The binder, an antibody Fv, covers a surface made of helices, neighboring strands and loops on a DUF4174 domain-containing protein from Bacteriovoracales. All structures and binding changes here are computed, and none comes from a laboratory measurement.

Target: MNSVILFSFLISGMLFSGEFRVIQCDETYHNLQSKVLKKNKFLAKDLKLQLQLKKEIQGCQLIGLDGGVKASSKKIFKLETLEALINSMPMRQAELREQGQNN

Starting design: VH: EVQLQQSGPGLVKPSQTLSLTCAISGDSITSKGIDWNWIRQSPSRGLEWLGRTLYVDVWFNDYAVSVKSRITINPDTSKNQFSLQLNSVTPEDTAVYYCARVRLRTRGGFIHLTEAVWGQGTMVTVSS VL: QAVVTQPASVSGSPGQSITISCTGTSSDIGGYDYISWYQQHPGKAPKLIIYEVSKRPSGISYRFSGSKSGNTASLTISGLQAEDEANYYCSSGPSIYSFGGGTKVTVL

Predicted complex (target, then binder):
Amino acid sequence: MNSVILFSFLISGMLFSGEFRVIQCDETYHNLQSKVLKKNKFLAKDLKLQLQLKKEIQGCQLIGLDGGVKASSKKIFKLETLEALINSMPMRQAELREQGQNN
Amino acid sequence: EVQLQQSGPGLVKPSQTLSLTCAISGDSITSKGIDWNWIRQSPSRGLEWLGRTLYVDVWFNDYAVSVKSRITINPDTSKNQFSLQLNSVTPEDTAVYYCARVRLRTRGGFIHLTEAVWGQGTMVTVSS
Amino acid sequence: QAVVTQPASVSGSPGQSITISCTGTSSDIGGYDYISWYQQHPGKAPKLIIYEVSKRPSGISYRFSGSKSGNTASLTISGLQAEDEANYYCSSGPSIYSFGGGTKVTVL
Repeated sequence: MNSVILFSFLISGMLFSGEFRVIQCDETYHNLQSKVLKKNKFLAKDLKLQLQLKKEIQGCQLIGLDGGVKASSKKIFKLETLEALINSMPMRQAELREQGQNN
Repeated sequence: EVQLQQSGPGLVKPSQTLSLTCAISGDSITSKGIDWNWIRQSPSRGLEWLGRTLYVDVWFNDYAVSVKSRITINPDTSKNQFSLQLNSVTPEDTAVYYCARVRLRTRGGFIHLTEAVWGQGTMVTVSS
Repeated sequence: QAVVTQPASVSGSPGQSITISCTGTSSDIGGYDYISWYQQHPGKAPKLIIYEVSKRPSGISYRFSGSKSGNTASLTISGLQAEDEANYYCSSGPSIYSFGGGTKVTVL
């Protein structure tokens, strides 16, 4: 939970902790995306999601723990889409094994 | 029923871009629960996963750390195919390249493979 | 960068049973329900023969069986035949992100 370890990942001129997955949204969609994440704060936290404003893009994009752009949307991401995409990631599958003693 | 047909040049010069295409028949590139992958095989590295693309309301890409700075996988829904581009190649990129269709099932957030169909393979040599 | 280890080769006579091991490291072993096995003949693409440790896709002979115990998954080929001579790869994980080094099976 409490990971203040700062990982230096070089991502397009931005320091990135590598502890969080980031949704970057433009001015038009930032607040709408925030509202979607707030509908289920537990899930958003479990998926390690943080939201950032990024004026240079149109819509939103999802940045993985490795700093790579994993998906882009012309508008916002639905929470169900975020869950499905993130659960498909190898690092997320490792997280699930370590969290839940697995099903 | 599902078949993957690969195409692309077998010889690429160092520092250039390797470009391959995988055409899909018997399935749609937007099919739910299906990942579209590129894998390569060489004597020195064995089988090595390179990356994937898949569709869940949006296109998603995931690349192996070893190549993520040089690789792009692009779906093309109109042609029902997906491509591989690997930039700045060296002789160490010489390998047989495979595309692969993988079906994944989800249970309680966990995913696992239930189907895998591979293309025929393309030998790519990186040499001057 | 395989996280699982396979023997380089295994041999057997026609009609015998052979077993190929696939041993994981501690971090990947908890996912052994995600083990798959691939058969590859020379010049051909790999073919999925076992998924989810022990399940056979349609069309795969019952002579191929999979199991796991502890940190080791196993592929067993019973009633060994000449056409079984091939390389066999295990893959650990939910998909095909990681492969063993492969095992060459020789039919004597």

Binder residues carry H: or L: for the heavy or light chain, and target residues have no prefix. Numbering is sequential along each chain rather than by an antibody scheme. Each mutant is made from and compared with the incumbent, the best design so far.

## Mutant 1

Problem: H:Phe60, in CDR-H2, packs against Lys70, Leu85 and Met89, while H:Phe110, in CDR-H3, meets Leu96, Arg97 and Asn102. What do H:Phe60Tyr and H:Phe110Trp do?

Solution: Predicted affinity decreases sharply. The tyrosine keeps its neighbors, the tryptophan loses Asn102, and H:Ile111 gains Asn87. The added hydroxyl may suit the greasy Leu85–Met89 patch poorly, though either mutation could be responsible.

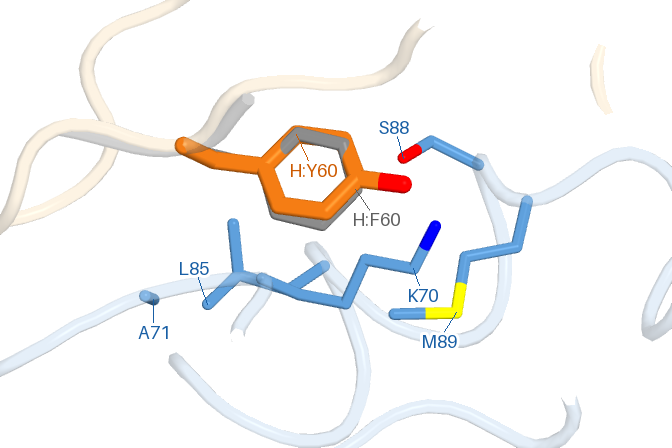
H:Phe60Tyr near Lys70, Leu85 and Met89, with the old side chain gray, the new one orange and target residues blue. In every panel, a dashed line is a polar contact in that particular model; a bond that most other predictions lack is treated as absent in the text.

## Mutant 2

Problem: In CDR-L3, L:Pro94 rests on Gln93 and L:Ser95 has no lasting target contact. How do L:Pro94Ala and L:Ser95Gly fare?

Solution: Predicted affinity decreases. Neither new residue holds a contact. Removing proline and adding glycine may also loosen the loop.

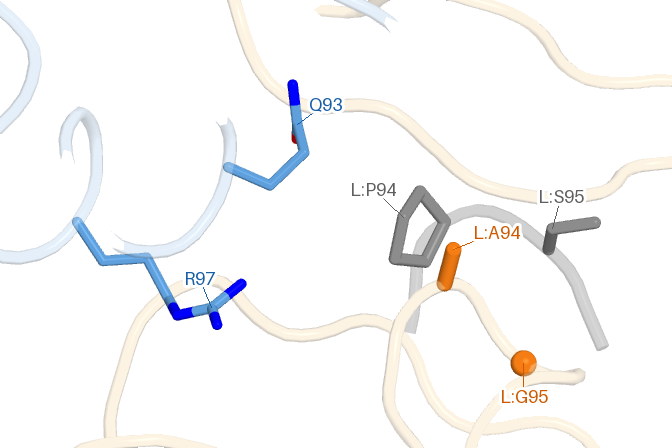
L:Pro94Ala and L:Ser95Gly with Gln93 and Arg97.

## Mutant 3

Problem: H:Phe60 lies on Lys70, Leu85 and Met89. H:Ile111 packs against Ser88 and Gln93, and its backbone hydrogen-bonds to Gln93. What follows from H:Phe60Pro with H:Ile111Val?

Solution: There is a large decrease in predicted affinity, and the binder cannot be placed reliably. Both side chains shrink, and proline may distort the backbone beside H:Asn61, which pairs with the backbone of Lys70.

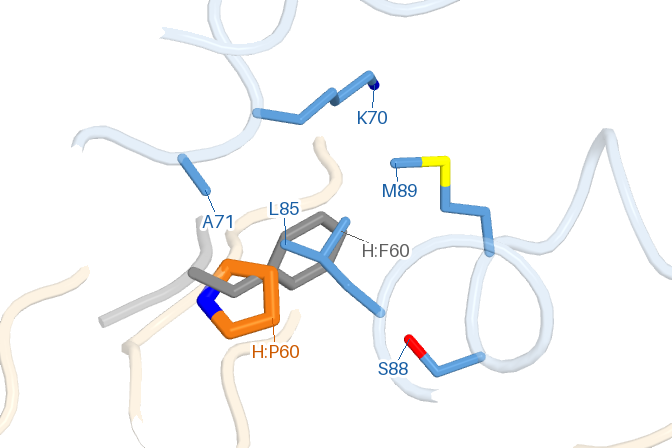
H:Phe60Pro with Lys70, Leu85 and Met89.

## Mutant 4

Problem: H:Arg52, in CDR-H2, hydrogen-bonds to the side chain and backbone of Ser88, which H:Ile111 touches along with Gln93. What about H:Arg52Glu and H:Ile111Ser?

Solution: Predicted affinity decreases steeply, leaving no dependable pose. Glutamate cannot donate arginine's hydrogen bonds and serine offers little packing surface, so the hold around Ser88 probably suffers.

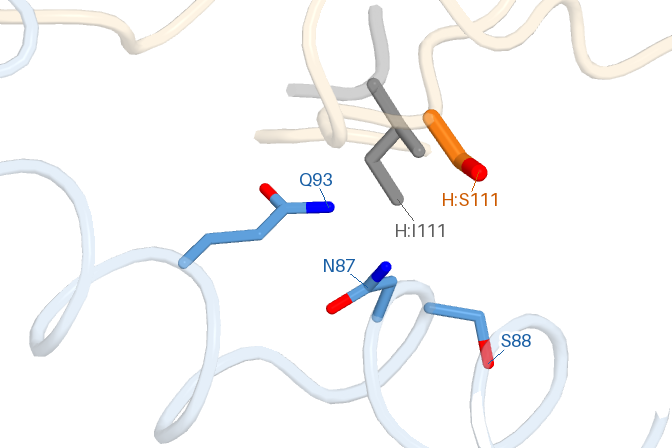
H:Ile111Ser with Asn87, Ser88 and Gln93.

## Mutant 5

Problem: H:Val56, in CDR-H2, touches Leu85, and L:Tyr97, in CDR-L3, lies against Pro90. What happens with H:Val56Gly and L:Tyr97Lys?

Solution: A large decrease in predicted affinity follows, and the docking becomes uncertain. Glycine has no side chain, and flexible, charged lysine is probably a poor substitute for a ring against proline.

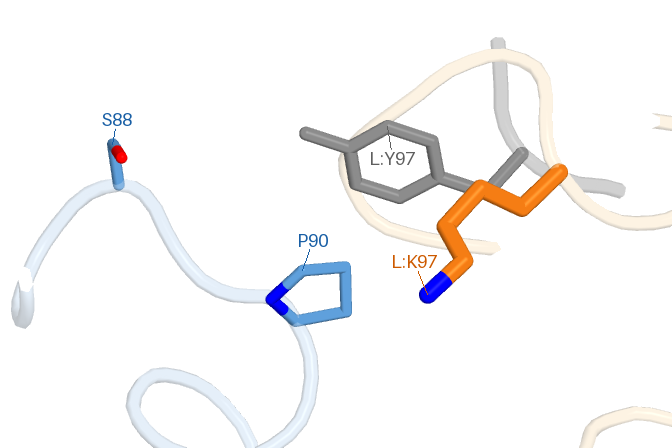
L:Tyr97Lys with Ser88 and Pro90.

## Mutant 6

Problem: H:Arg52 hydrogen-bonds to Ser88, and H:Ile111 packs on Ser88 and Gln93. How does the nonpolar pair H:Arg52Leu and H:Ile111Met compare?

Solution: Predicted affinity decreases greatly, again without a trustworthy pose. Methionine keeps hydrophobic bulk, but leucine's side chain cannot hydrogen-bond, which suggests that position 52 needs its polar tip.

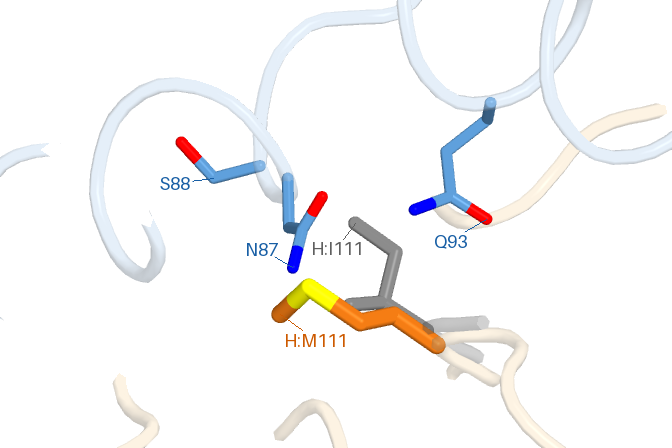
H:Ile111Met with Asn87, Ser88 and Gln93.

## Mutant 7

Problem: H:Val56 touches Leu85, while L:Asp33, in CDR-L1, has no stable contact. What do H:Val56His and L:Asp33Asn do?

Solution: Predicted affinity increases greatly, and this mutant becomes the incumbent. The histidine packs on Thr81 and Ala84 in place of Leu85, neighboring H:Asp57 gains packing on Thr81, and the asparagine hydrogen-bonds to Arg97. A flat, polar ring may suit these small helix residues, but the two mutations' contributions cannot be separated.

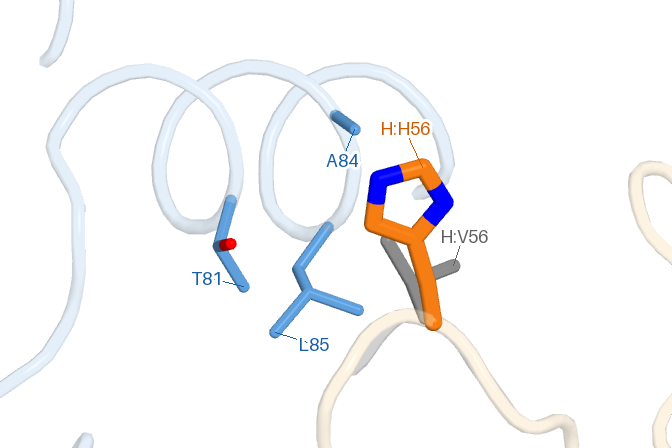
H:Val56His with Thr81, Ala84 and Leu85.

## Mutant 8

Problem: H:Arg52 bonds to Ser88, and H:Phe60 covers Lys70, Leu85 and Met89. What is the effect of H:Arg52Met with H:Phe60Tyr?

Solution: The decrease in predicted affinity is large. The tyrosine retains its contacts and L:Tyr34 gains packing on Arg97, but the methionine makes no steady contact. A long side chain apparently cannot replace the hydrogen bonds, though the tyrosine may cost something too.

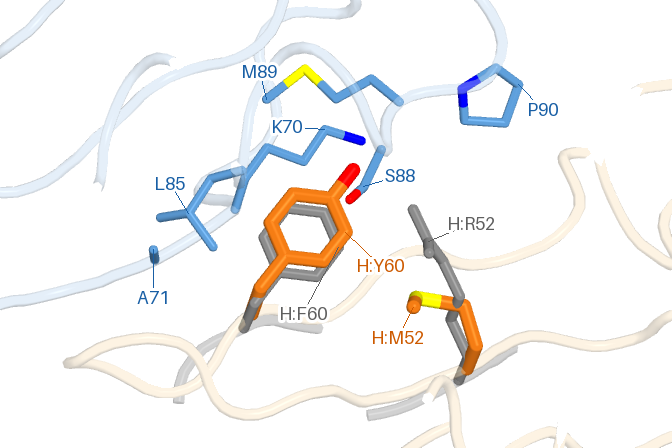
H:Phe60Tyr and H:Arg52Met with Lys70, Leu85, Ser88 and Met89.

## Mutant 9

Problem: H:Arg52 reaches Ser88, and H:Phe110 now packs on Leu96 and Arg97. How do H:Arg52Ser and H:Phe110Leu fare?

Solution: Predicted affinity decreases sharply. The serine loses hold of the target and the leucine keeps only Leu96. L:Tyr97 also loses Pro90 and a hydrogen bond to the Ser88 backbone. Serine is probably too short to do arginine's job.

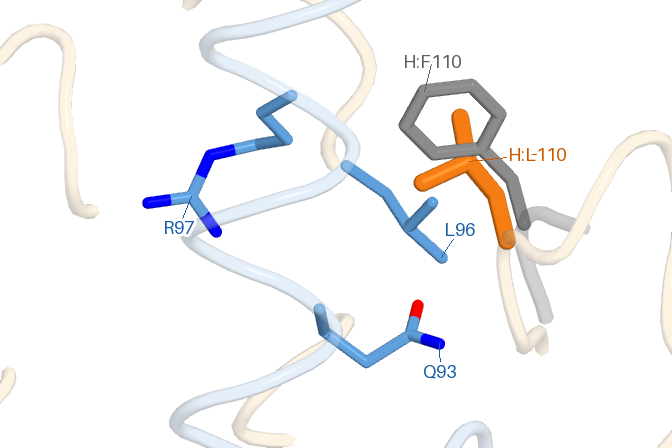
H:Phe110Leu with Gln93, Leu96 and Arg97.

## Mutant 10

Problem: H:Ile34, in CDR-H1, has no lasting target contact, and H:His56 sits on Thr81 and Ala84. What comes of H:Ile34Ser and H:His56Leu?

Solution: Predicted affinity decreases. The serine stays out of contact, and the leucine trades Thr81 for Leu85. A ring may fit here better than a branched chain, although losing the isoleucine could matter indirectly.

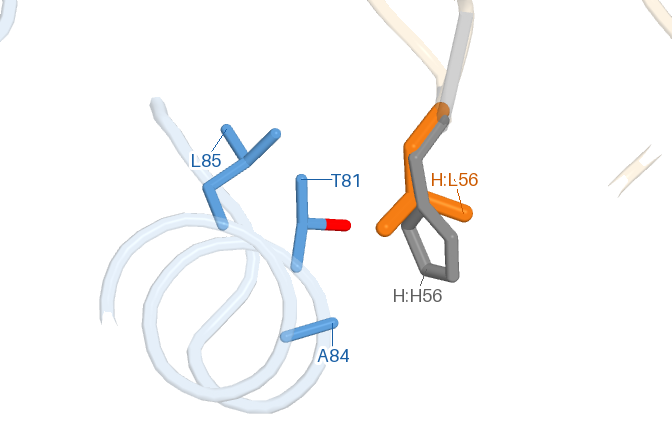
H:His56Leu with Thr81, Ala84 and Leu85.

## Mutant 11

Problem: H:His56 touches Thr81 and Ala84, and H:Phe110 touches Leu96 and Arg97. What about H:His56Tyr with H:Phe110Leu?

Solution: Predicted affinity is essentially unchanged, and the incumbent stays. The tyrosine keeps histidine's partners, the leucine keeps only Leu96, and framework residue H:Lys68 loses a salt bridge to Asp66. Both mutations seem tolerated, unless their effects cancel.

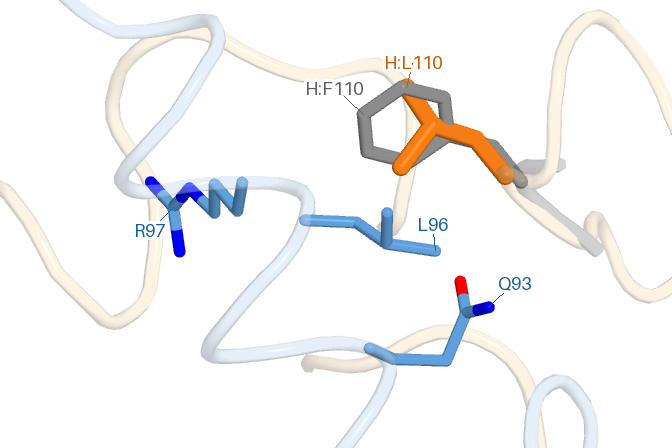
H:Phe110Leu beside Gln93, Leu96 and Arg97.

## Mutant 12

Problem: H:Asp57 packs against and hydrogen-bonds to Thr81, while L:Tyr32, in CDR-L1, lies on Arg97. What do H:Asp57Arg and L:Tyr32Trp do?

Solution: Predicted affinity decreases greatly. Both new residues still pack on those partners, but the Thr81 hydrogen bond disappears, as does the one from the H:Gly109 backbone to Gln93. Thr81 may favor a short hydrogen-bond acceptor.

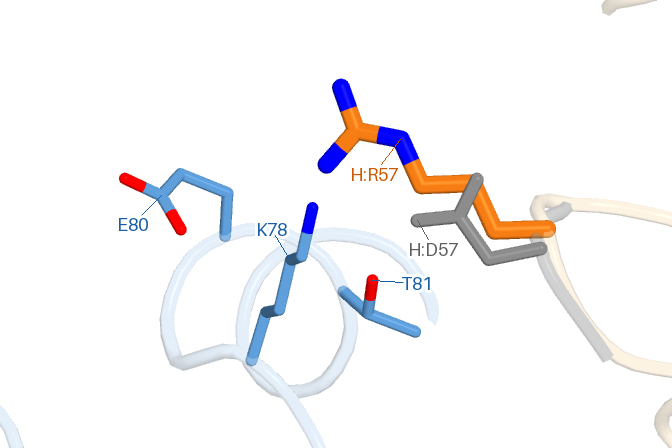
H:Asp57Arg with Lys78, Glu80 and Thr81.

## Mutant 13

Problem: H:Phe60 contacts Lys70, Leu85 and Met89, and H:Phe110 contacts Leu96 and Arg97. How do H:Phe60Asp and H:Phe110Thr compare?

Solution: Predicted affinity decreases steeply, and no reliable arrangement emerges. Small polar residues probably cover these largely nonpolar patches poorly.

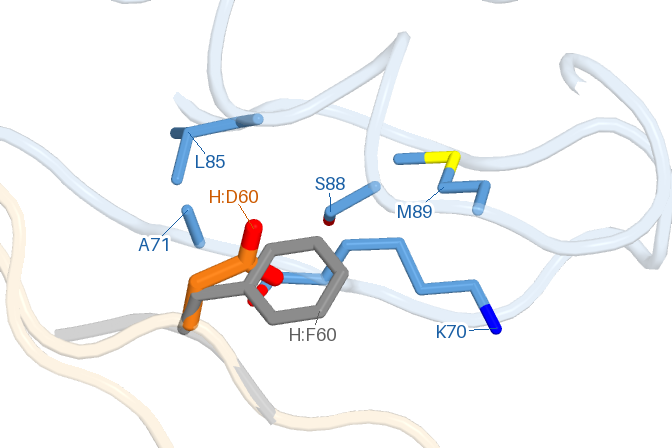
H:Phe60Asp laid onto the incumbent's pose, with Lys70, Leu85 and Met89.

## Mutant 14

Problem: H:His56 packs on Thr81 and Ala84, and H:Asp57 hydrogen-bonds to Thr81. What follows from H:His56Phe and H:Asp57Tyr?

Solution: The result is a large decrease in predicted affinity. The phenylalanine adds Leu85, but the tyrosine only packs on Thr81. H:Ile111 gains Asn87, while CDR-H3 loses its backbone hydrogen bonds to Gln93 and its packing on Arg97. As in mutant 12, replacing the aspartate with a bulky residue may shift the binder.

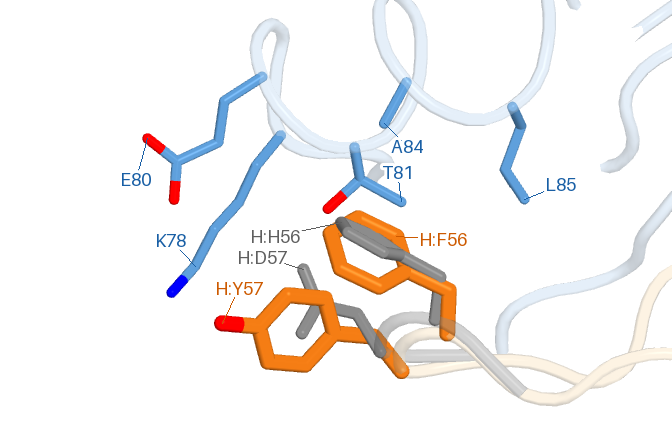
H:His56Phe and H:Asp57Tyr with Thr81, Ala84 and Leu85.

## Mutant 15

Problem: H:Gly108, in CDR-H3, has no stable contact, and L:Tyr32 packs on Arg97. What happens with H:Gly108Arg and L:Tyr32Ser?

Solution: Predicted affinity holds about level, so the incumbent remains. The arginine finds no steady partner and the serine only grazes Arg97, suggesting that this tyrosine contributes little.

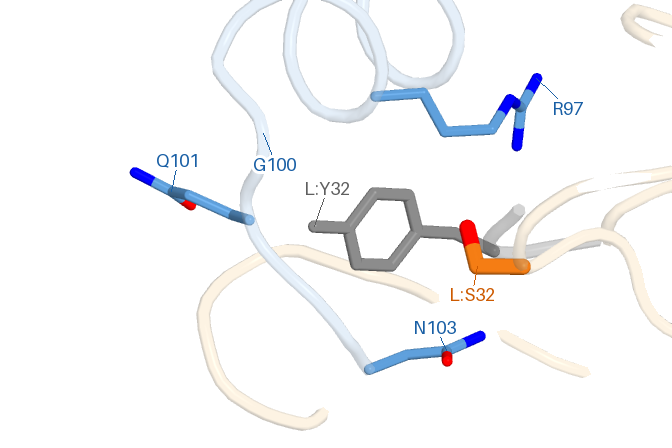
L:Tyr32Ser with Arg97, Gly100 and Gln101.

## Mutant 16

Problem: H:Phe60 lies on Lys70, Leu85 and Met89, and H:Phe110 on Leu96 and Arg97. How do H:Phe60Glu and H:Phe110Leu fare?

Solution: Predicted affinity decreases sharply. Both keep their partners, the glutamate adds a hydrogen bond to Ser88, and nearby packing grows, though L:Tyr97 loses its Ser88 bond. Since mutant 11 tolerates the leucine, the likely cost is burying a charge against Leu85 and Met89.

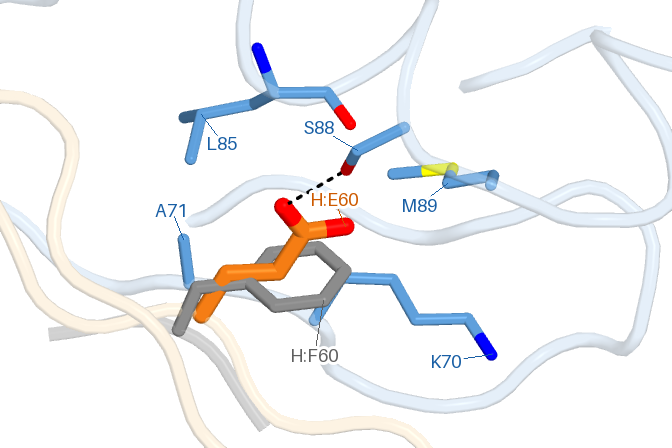
H:Phe60Glu with Lys70, Leu85, Ser88 and Met89.

## Mutant 17

Problem: H:Leu54, in CDR-H2, only brushes Leu85 and Ser88, while H:Phe110 packs on Leu96 and Arg97. What do H:Leu54Phe and H:Phe110Leu do?

Solution: Predicted affinity increases, making this the new incumbent. The phenylalanine packs on Leu85 and Ser88, and the leucine keeps Leu96 and Arg97. L:Tyr34 gains Arg97, while L:Pro94 loses Gln93 and L:Tyr97 its Ser88 bond. The larger ring plausibly fills a gap, although it is never tested alone.

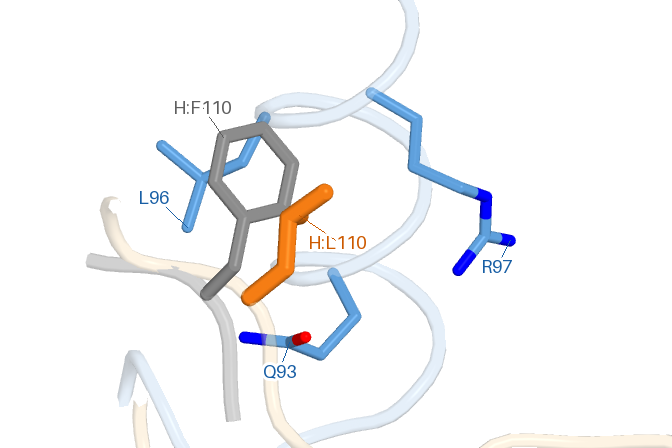
H:Phe110Leu near Gln93, Leu96 and Arg97.

## What the target wants

Mutant 17 is the best design overall, carrying H:Leu54Phe, H:Val56His, H:Phe110Leu and L:Asp33Asn. Its predicted affinity is far above the starting design's, and its interface is modelled with confidence.

Final design: VH: EVQLQQSGPGLVKPSQTLSLTCAISGDSITSKGIDWNWIRQSPSRGLEWLGRTFYHDVWFNDYAVSVKSRITINPDTSKNQFSLQLNSVTPEDTAVYYCARVRLRTRGGLIHLTEAVWGQGTMVTVSS VL: QAVVTQPASVSGSPGQSITISCTGTSSDIGGYNYISWYQQHPGKAPKLIIYEVSKRPSGISYRFSGSKSGNTASLTISGLQAEDEANYYCSSGPSIYSFGGGTKVTVL

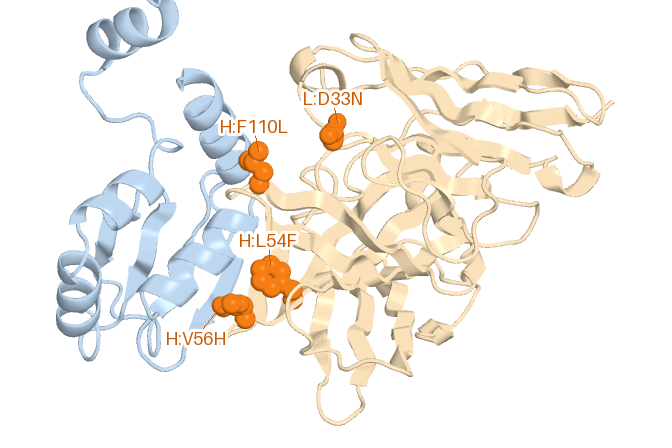
The final complex, with the target pale blue, the binder pale orange and side chains that differ from the start as orange spheres.

Because mutations come in pairs, these preferences are inferences. The predictions favor a CDR-H2 with H:Arg52 hydrogen-bonding to Ser88, H:Asp57 to Thr81, and H:Phe60 covering Lys70, Leu85 and Met89. Every mutant altering one of these positions fares much worse. They also favor phenylalanine at H:54 against Leu85 and Ser88, and histidine or tyrosine at H:56 against Thr81 and Ala84.

Elsewhere, they favor phenylalanine or leucine at H:110 for Leu96, H:Ile111 against Ser88 and Gln93, and L:Tyr97 on Pro90. Asparagine at L:33 accompanies the largest gain, though its Arg97 bond is absent from the final model. H:108 and L:32 appear permissive.

The predictions argue against charge, proline or an added hydroxyl at H:60, bulk at H:57, replacing H:Arg52, and loosening CDR-L3.